Substitutions in an antibody Fv against a HicB family antitoxin

The target was a type II toxin-antitoxin system HicB family antitoxin from Longimicrobium sp.

Target sequence (residues cited without a prefix): MIYRDYTASYEFDADDGVLHGRVEGIRDIVTFEAERVEDLEREFQISVDVYLEHCARKGREPNRPGEQRKRAAS

Starting Fv (heavy chain H: and light chain L:, each numbered sequentially): VH: EVQLVESGGVLVKPGGSLKLSCAASGFDFDYYKMSWVRQTPEKRLEWVATIRQSDGGAYYTDDVKGRFTVSRDNARNNLFLQMSHLRSEDTGIYYCSRNHPVGEEFFWGRGTTLTVSS VL: DIQMTQSPTSLSVSVGETVTITCRISENNGKKLAWYQQKEGKSPQLLVYAASYLADGVPSRFSGSGSGTQYSLKINSLQSEDFGNYYCQHYGYRSSTFGGGTKVEIK

All structures and outcomes described here were computed, and none was measured in an experiment.

Round 1. The first substitution, L:G92R, was made in CDR-L3 of the starting design, which could not be placed reliably on the target, so the glycine had no assignable contacts. Predicted affinity decreased. The variant had no dependable placement either, leaving no structural explanation, and the starting design remained the running best.

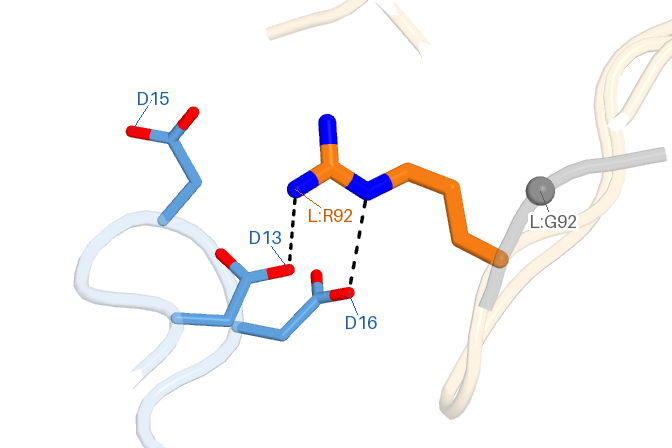
L:G92R near target Asp13, Asp15 and Asp16, with the old residue in gray, the new side chain in orange and target residues in blue. These views use one predicted model apiece and draw its polar contacts as dashes; the discussion ignores those that don't recur across predictions.

Round 2. L:R94E reversed a charge in CDR-L3, at an arginine with no defined partners. This was predicted to diminish binding and was dropped. The binding mode stayed uncertain, although an added carboxylate may have been a poor match for a target so rich in acidic residues.

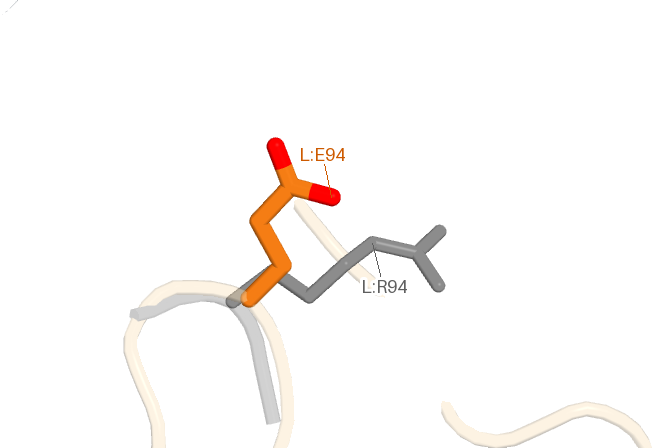
L:R94E, with the old binder laid onto the new pose and no target residue near enough to draw.

Round 3. H:H100Y in CDR-H3 was paired with L:Y53V in CDR-L2, neither old residue having contacts that could be trusted. Predicted affinity was essentially unchanged, and the pair was not kept. The complex was still ill defined, and there was no telling whether both substitutions were neutral or offset each other.

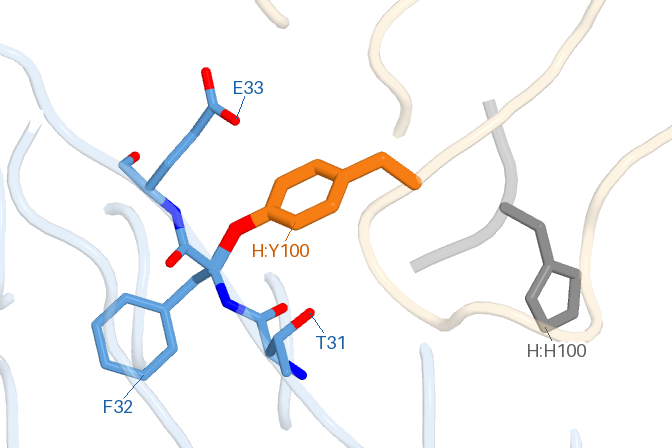
H:H100Y near target Thr31, Phe32 and Glu33, with the old binder laid onto the new pose.

Round 4. L:Y53I replaced the same CDR-L2 tyrosine, still without known partners, with a branched aliphatic residue. The substitution was predicted to be harmful and was discarded. No reliable interface emerged to explain why.

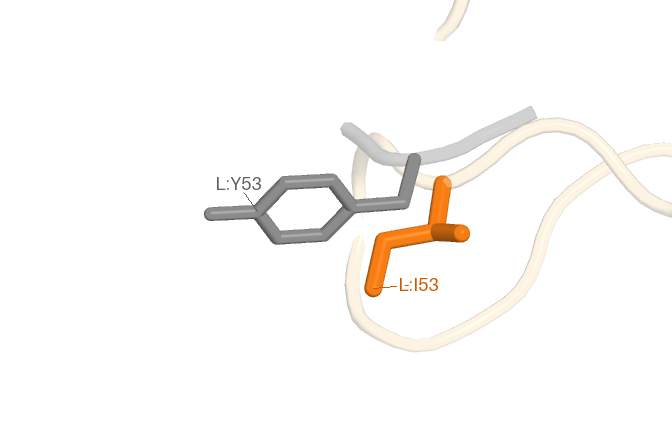
L:Y53I, with the old binder superposed on the new pose and no target residue within drawing distance.

Round 5. H:Q53R in CDR-H2, L:G30R in CDR-L1 and L:Y53L in CDR-L2 were made together, again at positions without assignable contacts. The combination was predicted to boost binding and became the running best. The Fv now adopted a well-defined pose. H:Arg53 formed a salt bridge with Glu43, hydrogen-bonded to that residue's backbone and to Ser47, and lay against Ile46. Arginine suited this helical patch, offering an aliphatic stem for the isoleucine and a charged, hydrogen-donating tip for its polar neighbours. Neither new light-chain residue made persistent contact, so H:Arg53 was the likeliest contributor, though this round did not isolate it.

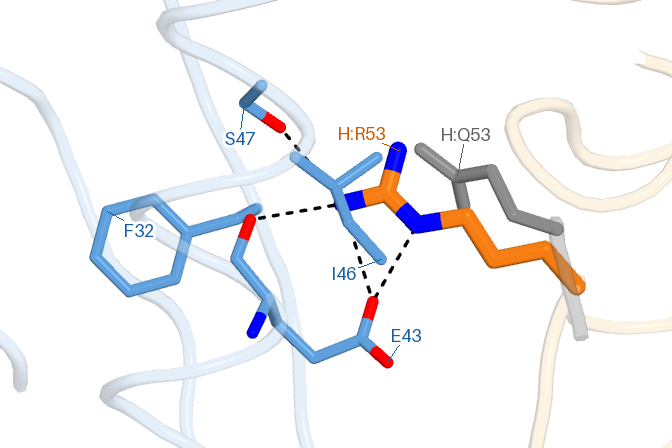
H:Q53R with target Phe32, Glu43, Ile46 and Ser47.

Round 6. H:V102Y, H:E104Y and L:D56Y all introduced tyrosine. In CDR-H3, H:Val102 had rested against Tyr51 and H:Glu104 against His54, while L:Asp56 in CDR-L2 had formed a salt bridge with Lys58. Predicted affinity decreased sharply, and the set was rejected. The defined pose disappeared. Bulky rings may have crowded CDR-H3 just as an ion pair was removed, but no single substitution could be blamed.

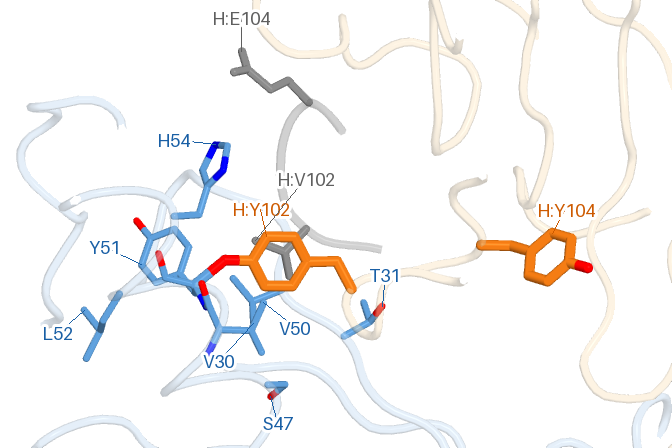
H:V102Y and H:E104Y with target Val30, Thr31, Ser47, Val50, Tyr51, Leu52 and His54.

Round 7. L:R94Y replaced the CDR-L3 arginine that lay against Asp16 and paired with its charge. It was predicted to be harmless but offered no advantage, so the arginine stayed. The tyrosine contacted Val18 and Glu33 instead, H:Gly103 gained a main-chain hydrogen bond with Ile29, and H:Glu104 left His54. The new contacts apparently made up for those lost.

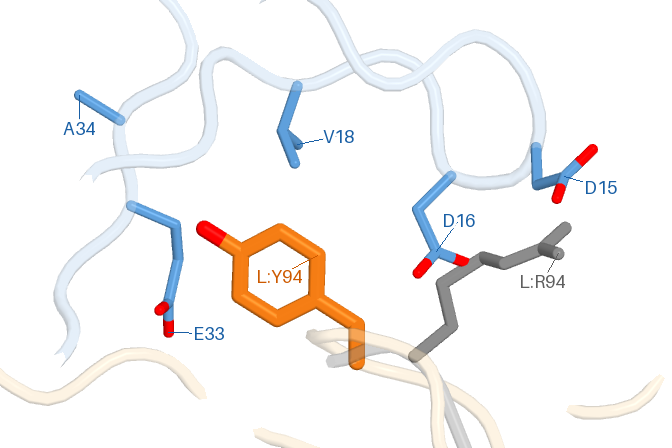
L:R94Y with target Asp15, Asp16, Val18, Glu33 and Ala34.

Round 8. H:R53Q restored the original glutamine where arginine had engaged Glu43, Ile46 and Ser47, while L:Y93K replaced a CDR-L3 ring that touched His20. Together they were predicted to diminish binding greatly and were not retained. The Fv could no longer be placed with confidence. Losing the arginine's hold on the helix was a plausible cause, although the lysine may also have contributed.

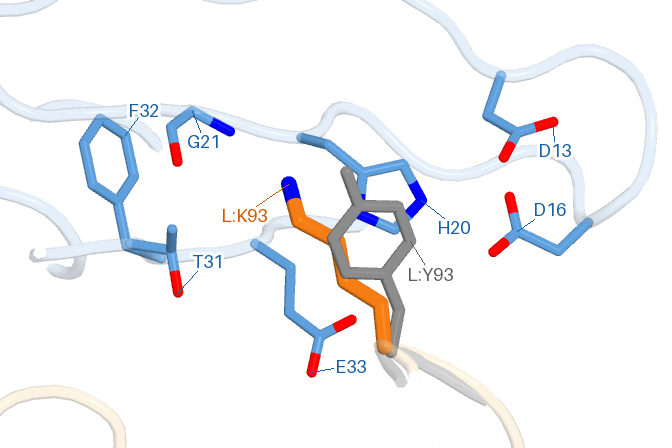
L:Y93K, with the variant laid onto the earlier pose, near target residues including Asp13, Asp16, His20 and Glu33.

Round 9. H:R53P and L:R94P put prolines in place of the arginines that formed salt bridges with Glu43 and Asp16, respectively. The pair was predicted to be very harmful, and the running best stood. Again no trustworthy complex remained. Proline could supply neither salt bridge and might have distorted either loop, but the individual effects could not be separated.

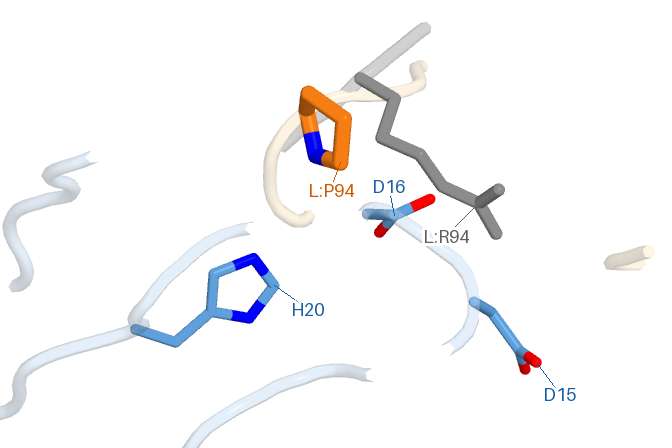
L:R94P with target Asp15, Asp16 and His20.

Round 10. L:G92R was tried again, now in the design from round 5, where the glycine made no lasting contact. Predicted affinity increased, and this variant became the running best. L:Arg92 formed salt bridges with Asp15 and Asp16 in an acidic target loop. Next door, L:Tyr93 gained a backbone hydrogen bond to Asp16 and contact with Val18. The H:Gly26 backbone also bonded to Arg57, while H:Ser54 lost Arg42 and H:Glu104 lost His54. Charge complementarity was the likely benefit, and the contrast with round 1 suggested that it paid only once the rest of the Fv held CDR-L3 beside these aspartates.

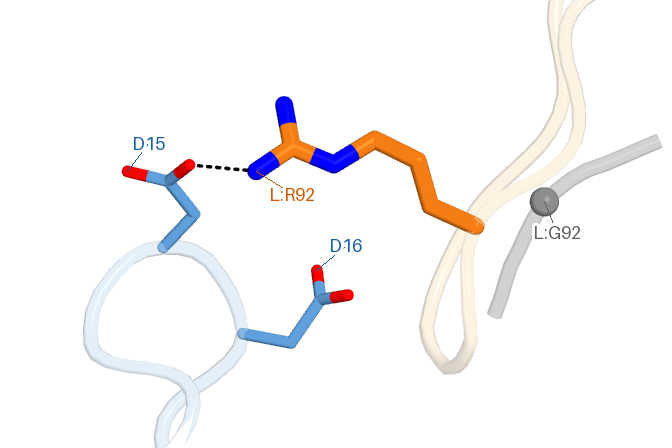
L:G92R with target Asp15 and Asp16.

Round 11. L:Y93R added another arginine to CDR-L3, replacing a tyrosine that contacted Asp16, Val18 and Glu33 and bonded to Asp16 through its backbone. It was predicted to diminish binding and was set aside. The arginine did form salt bridges with Glu11 and Asp13 and touched His20, but the tyrosine's contacts vanished, as did the bridge from L:Arg92 to Asp16. The ring probably seated the loop in a way that extra ion pairs could not replace.

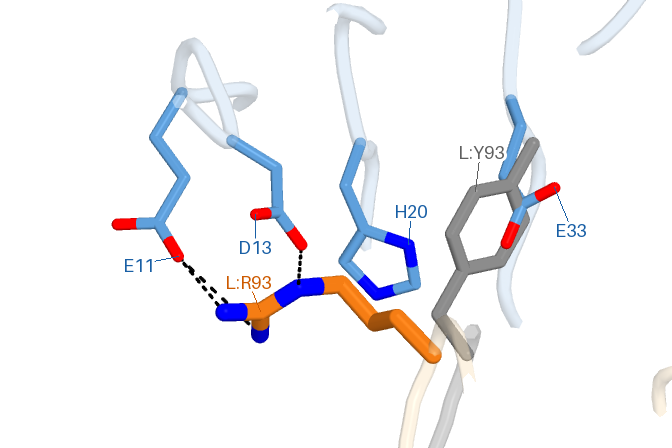
L:Y93R near target Glu11, Asp13, His20 and Glu33, with the old binder laid onto the new pose.

Round 12. H:R53S, made alone, shortened the CDR-H2 side chain that spanned Glu43, Ile46 and Ser47. A large decrease in predicted affinity followed, so arginine was retained. Serine held no stable contact, and the losses spread: H:Ser54 released Glu43, H:Tyr31 left Ile46, and H:Pro101 lost its main-chain bond with Thr31. New light-chain contacts with Glu33 and Glu35 did not compensate. The arginine therefore seemed to anchor the neighbouring heavy-chain loops as well as its own.

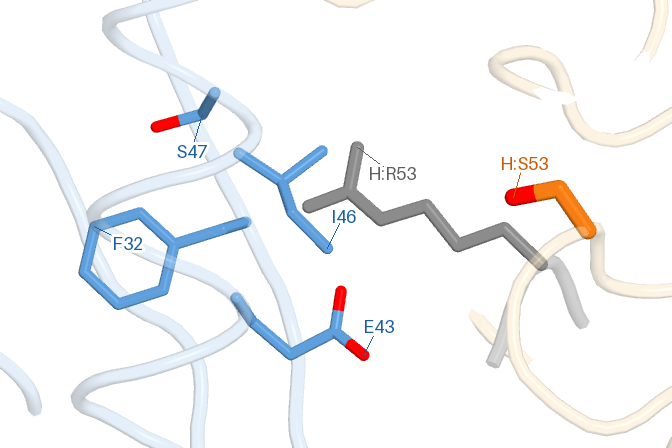
H:R53S with target Phe32, Glu43, Ile46 and Ser47.

Round 13. H:R53H placed an imidazole at the same site facing Glu43, Ile46 and Ser47. This was predicted to be harmful, though less so than serine, and was not kept. Histidine hydrogen-bonded to Glu43 but lacked the salt bridge and the contacts with Ile46 and Ser47, and H:Ser54 again lost Glu43. Being shorter and mostly neutral, it could presumably do only part of the arginine's job.

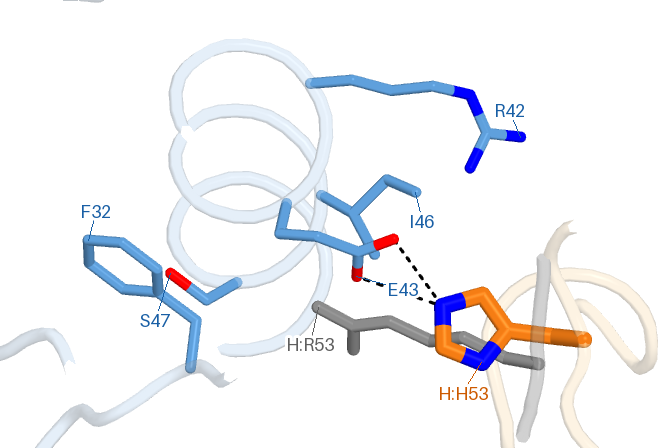
H:R53H with target Phe32, Arg42, Glu43, Ile46 and Ser47.

Round 14. H:P101I changed the CDR-H3 proline that nestled against Ser47 and Val50 and shared a main-chain hydrogen bond with Thr31. Predicted affinity decreased, and the proline stayed. Of those partners isoleucine kept only Ser47, although H:Val102 picked up Val50. H:Arg53 lost its hydrogen bonds to Ser47 and the Glu43 backbone and came near the like-charged Arg42. The compact, rigid proline probably shaped the loop to meet strand and helix at once.

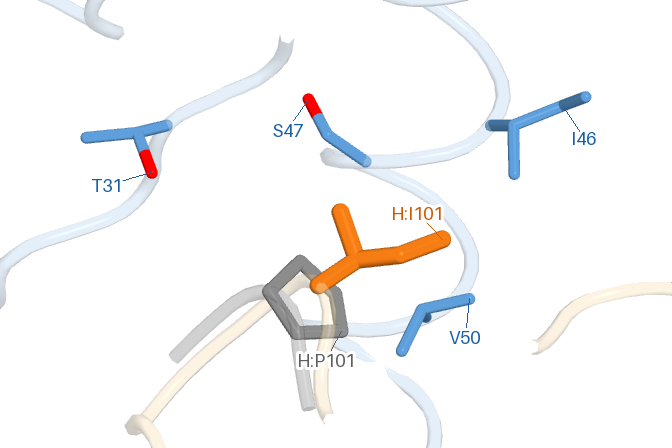
H:P101I with target Thr31, Ile46, Ser47 and Val50.

Round 15. H:Y32F removed the hydroxyl from a CDR-H1 tyrosine that leaned on Val50. Predicted affinity stayed about level, and the running best was unchanged. Phenylalanine preserved the Val50 contact, suggesting that the ring did the work and the hydroxyl mattered little.

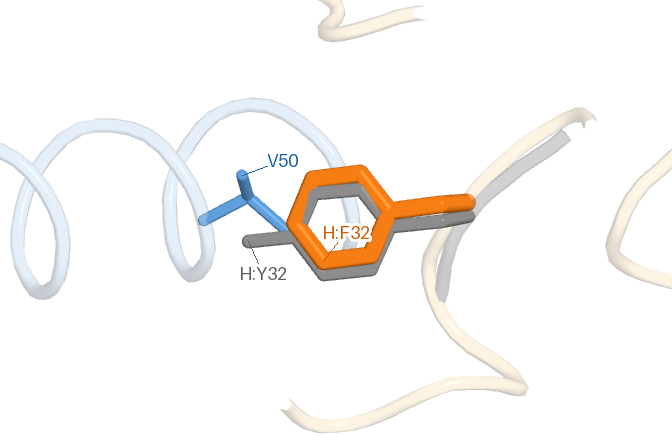
H:Y32F beside target Val50.

Round 16. H:Y31H altered a CDR-H1 ring lying on Ile46 and Val50, and H:N99H replaced a CDR-H3 asparagine with no consistent target partner. The pair was predicted to be helpful and was carried forward. H:His31 kept the same hydrophobic partners, and H:His99 did not engage the target. Elsewhere, H:Gly26 lost its bond to Arg57 and L:Asp56 its close packing with Lys58. These contacts did not explain the gain, and neither substitution could be credited alone.

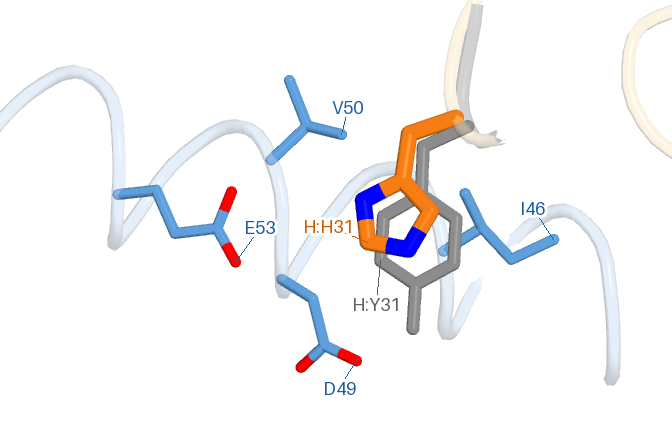
H:Y31H with target Ile46, Asp49, Val50 and Glu53.

Round 17. L:K32R conserved the charge of a CDR-L1 lysine that only grazed His20. It was predicted to boost binding and joined the running best. The arginine itself had no sustained target contact, but H:Lys33 now lay against Glu33. Any benefit was probably indirect, perhaps through a small adjustment in how the Fv sat.

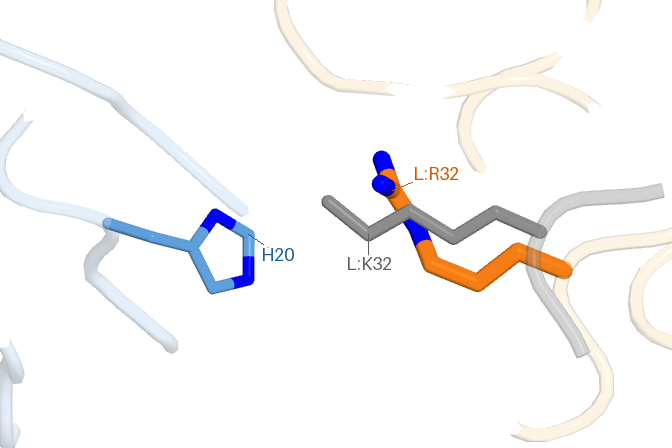
L:K32R near target His20.

The design from round 17 was the best overall, carrying H:Y31H, H:Q53R, H:N99H, L:G30R, L:K32R, L:Y53L and L:G92R. Its predicted binding was far better than that of the start, and its interface was modelled with confidence.

Final Fv: VH: EVQLVESGGVLVKPGGSLKLSCAASGFDFDHYKMSWVRQTPEKRLEWVATIRRSDGGAYYTDDVKGRFTVSRDNARNNLFLQMSHLRSEDTGIYYCSRHHPVGEEFFWGRGTTLTVSS VL: DIQMTQSPTSLSVSVGETVTITCRISENNRKRLAWYQQKEGKSPQLLVYAASLLADGVPSRFSGSGSGTQYSLKINSLQSEDFGNYYCQHYRYRSSTFGGGTKVEIK

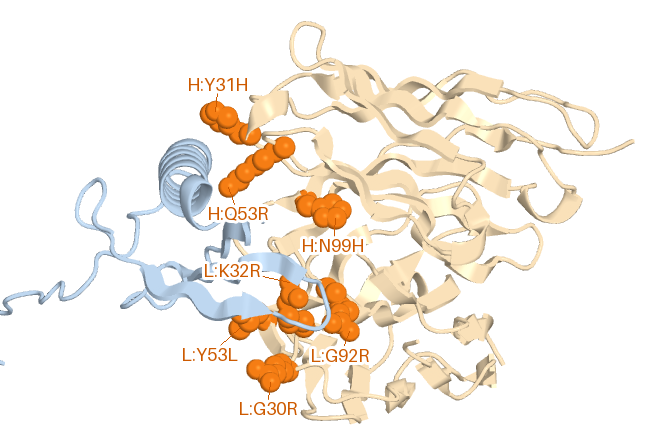
The whole final complex, with the target in pale blue, the binder in pale orange and side chains that differ from the start as orange spheres.

The predictions favored, most clearly, a long cationic side chain at H:53, where arginine reached Glu43, Ile46 and Ser47 together. Further along that helix, they favored keeping rings at H:31 and H:32 over the Ile46 and Val50 patch, with either tyrosine or phenylalanine serving at H:32. In CDR-H3, proline was preferred to isoleucine at H:101. The backbones of H:Pro101 and H:Gly103 paired with Thr31 and Ile29, while the compact H:Val102 met Tyr51 and His54.

On the acidic loops and strands, the predictions favored well-placed positive charge: L:Arg92 at Asp15 and Asp16 once the pose was established, next to an aromatic L:Tyr93 over Val18 and His20. L:94 tolerated arginine or tyrosine, and arginine was preferred to lysine at L:32. The final model also paired H:Lys33 with Glu33, H:Arg52 with Glu35 and L:Asp56 with Lys58, though none of those was tested alone. The predictions argued against shortening H:Arg53 or trading the L:Tyr93 ring for more charge. They also disfavored tyrosines at H:102 and H:104 and prolines in place of contacting arginines, although that evidence came only from combined substitutions.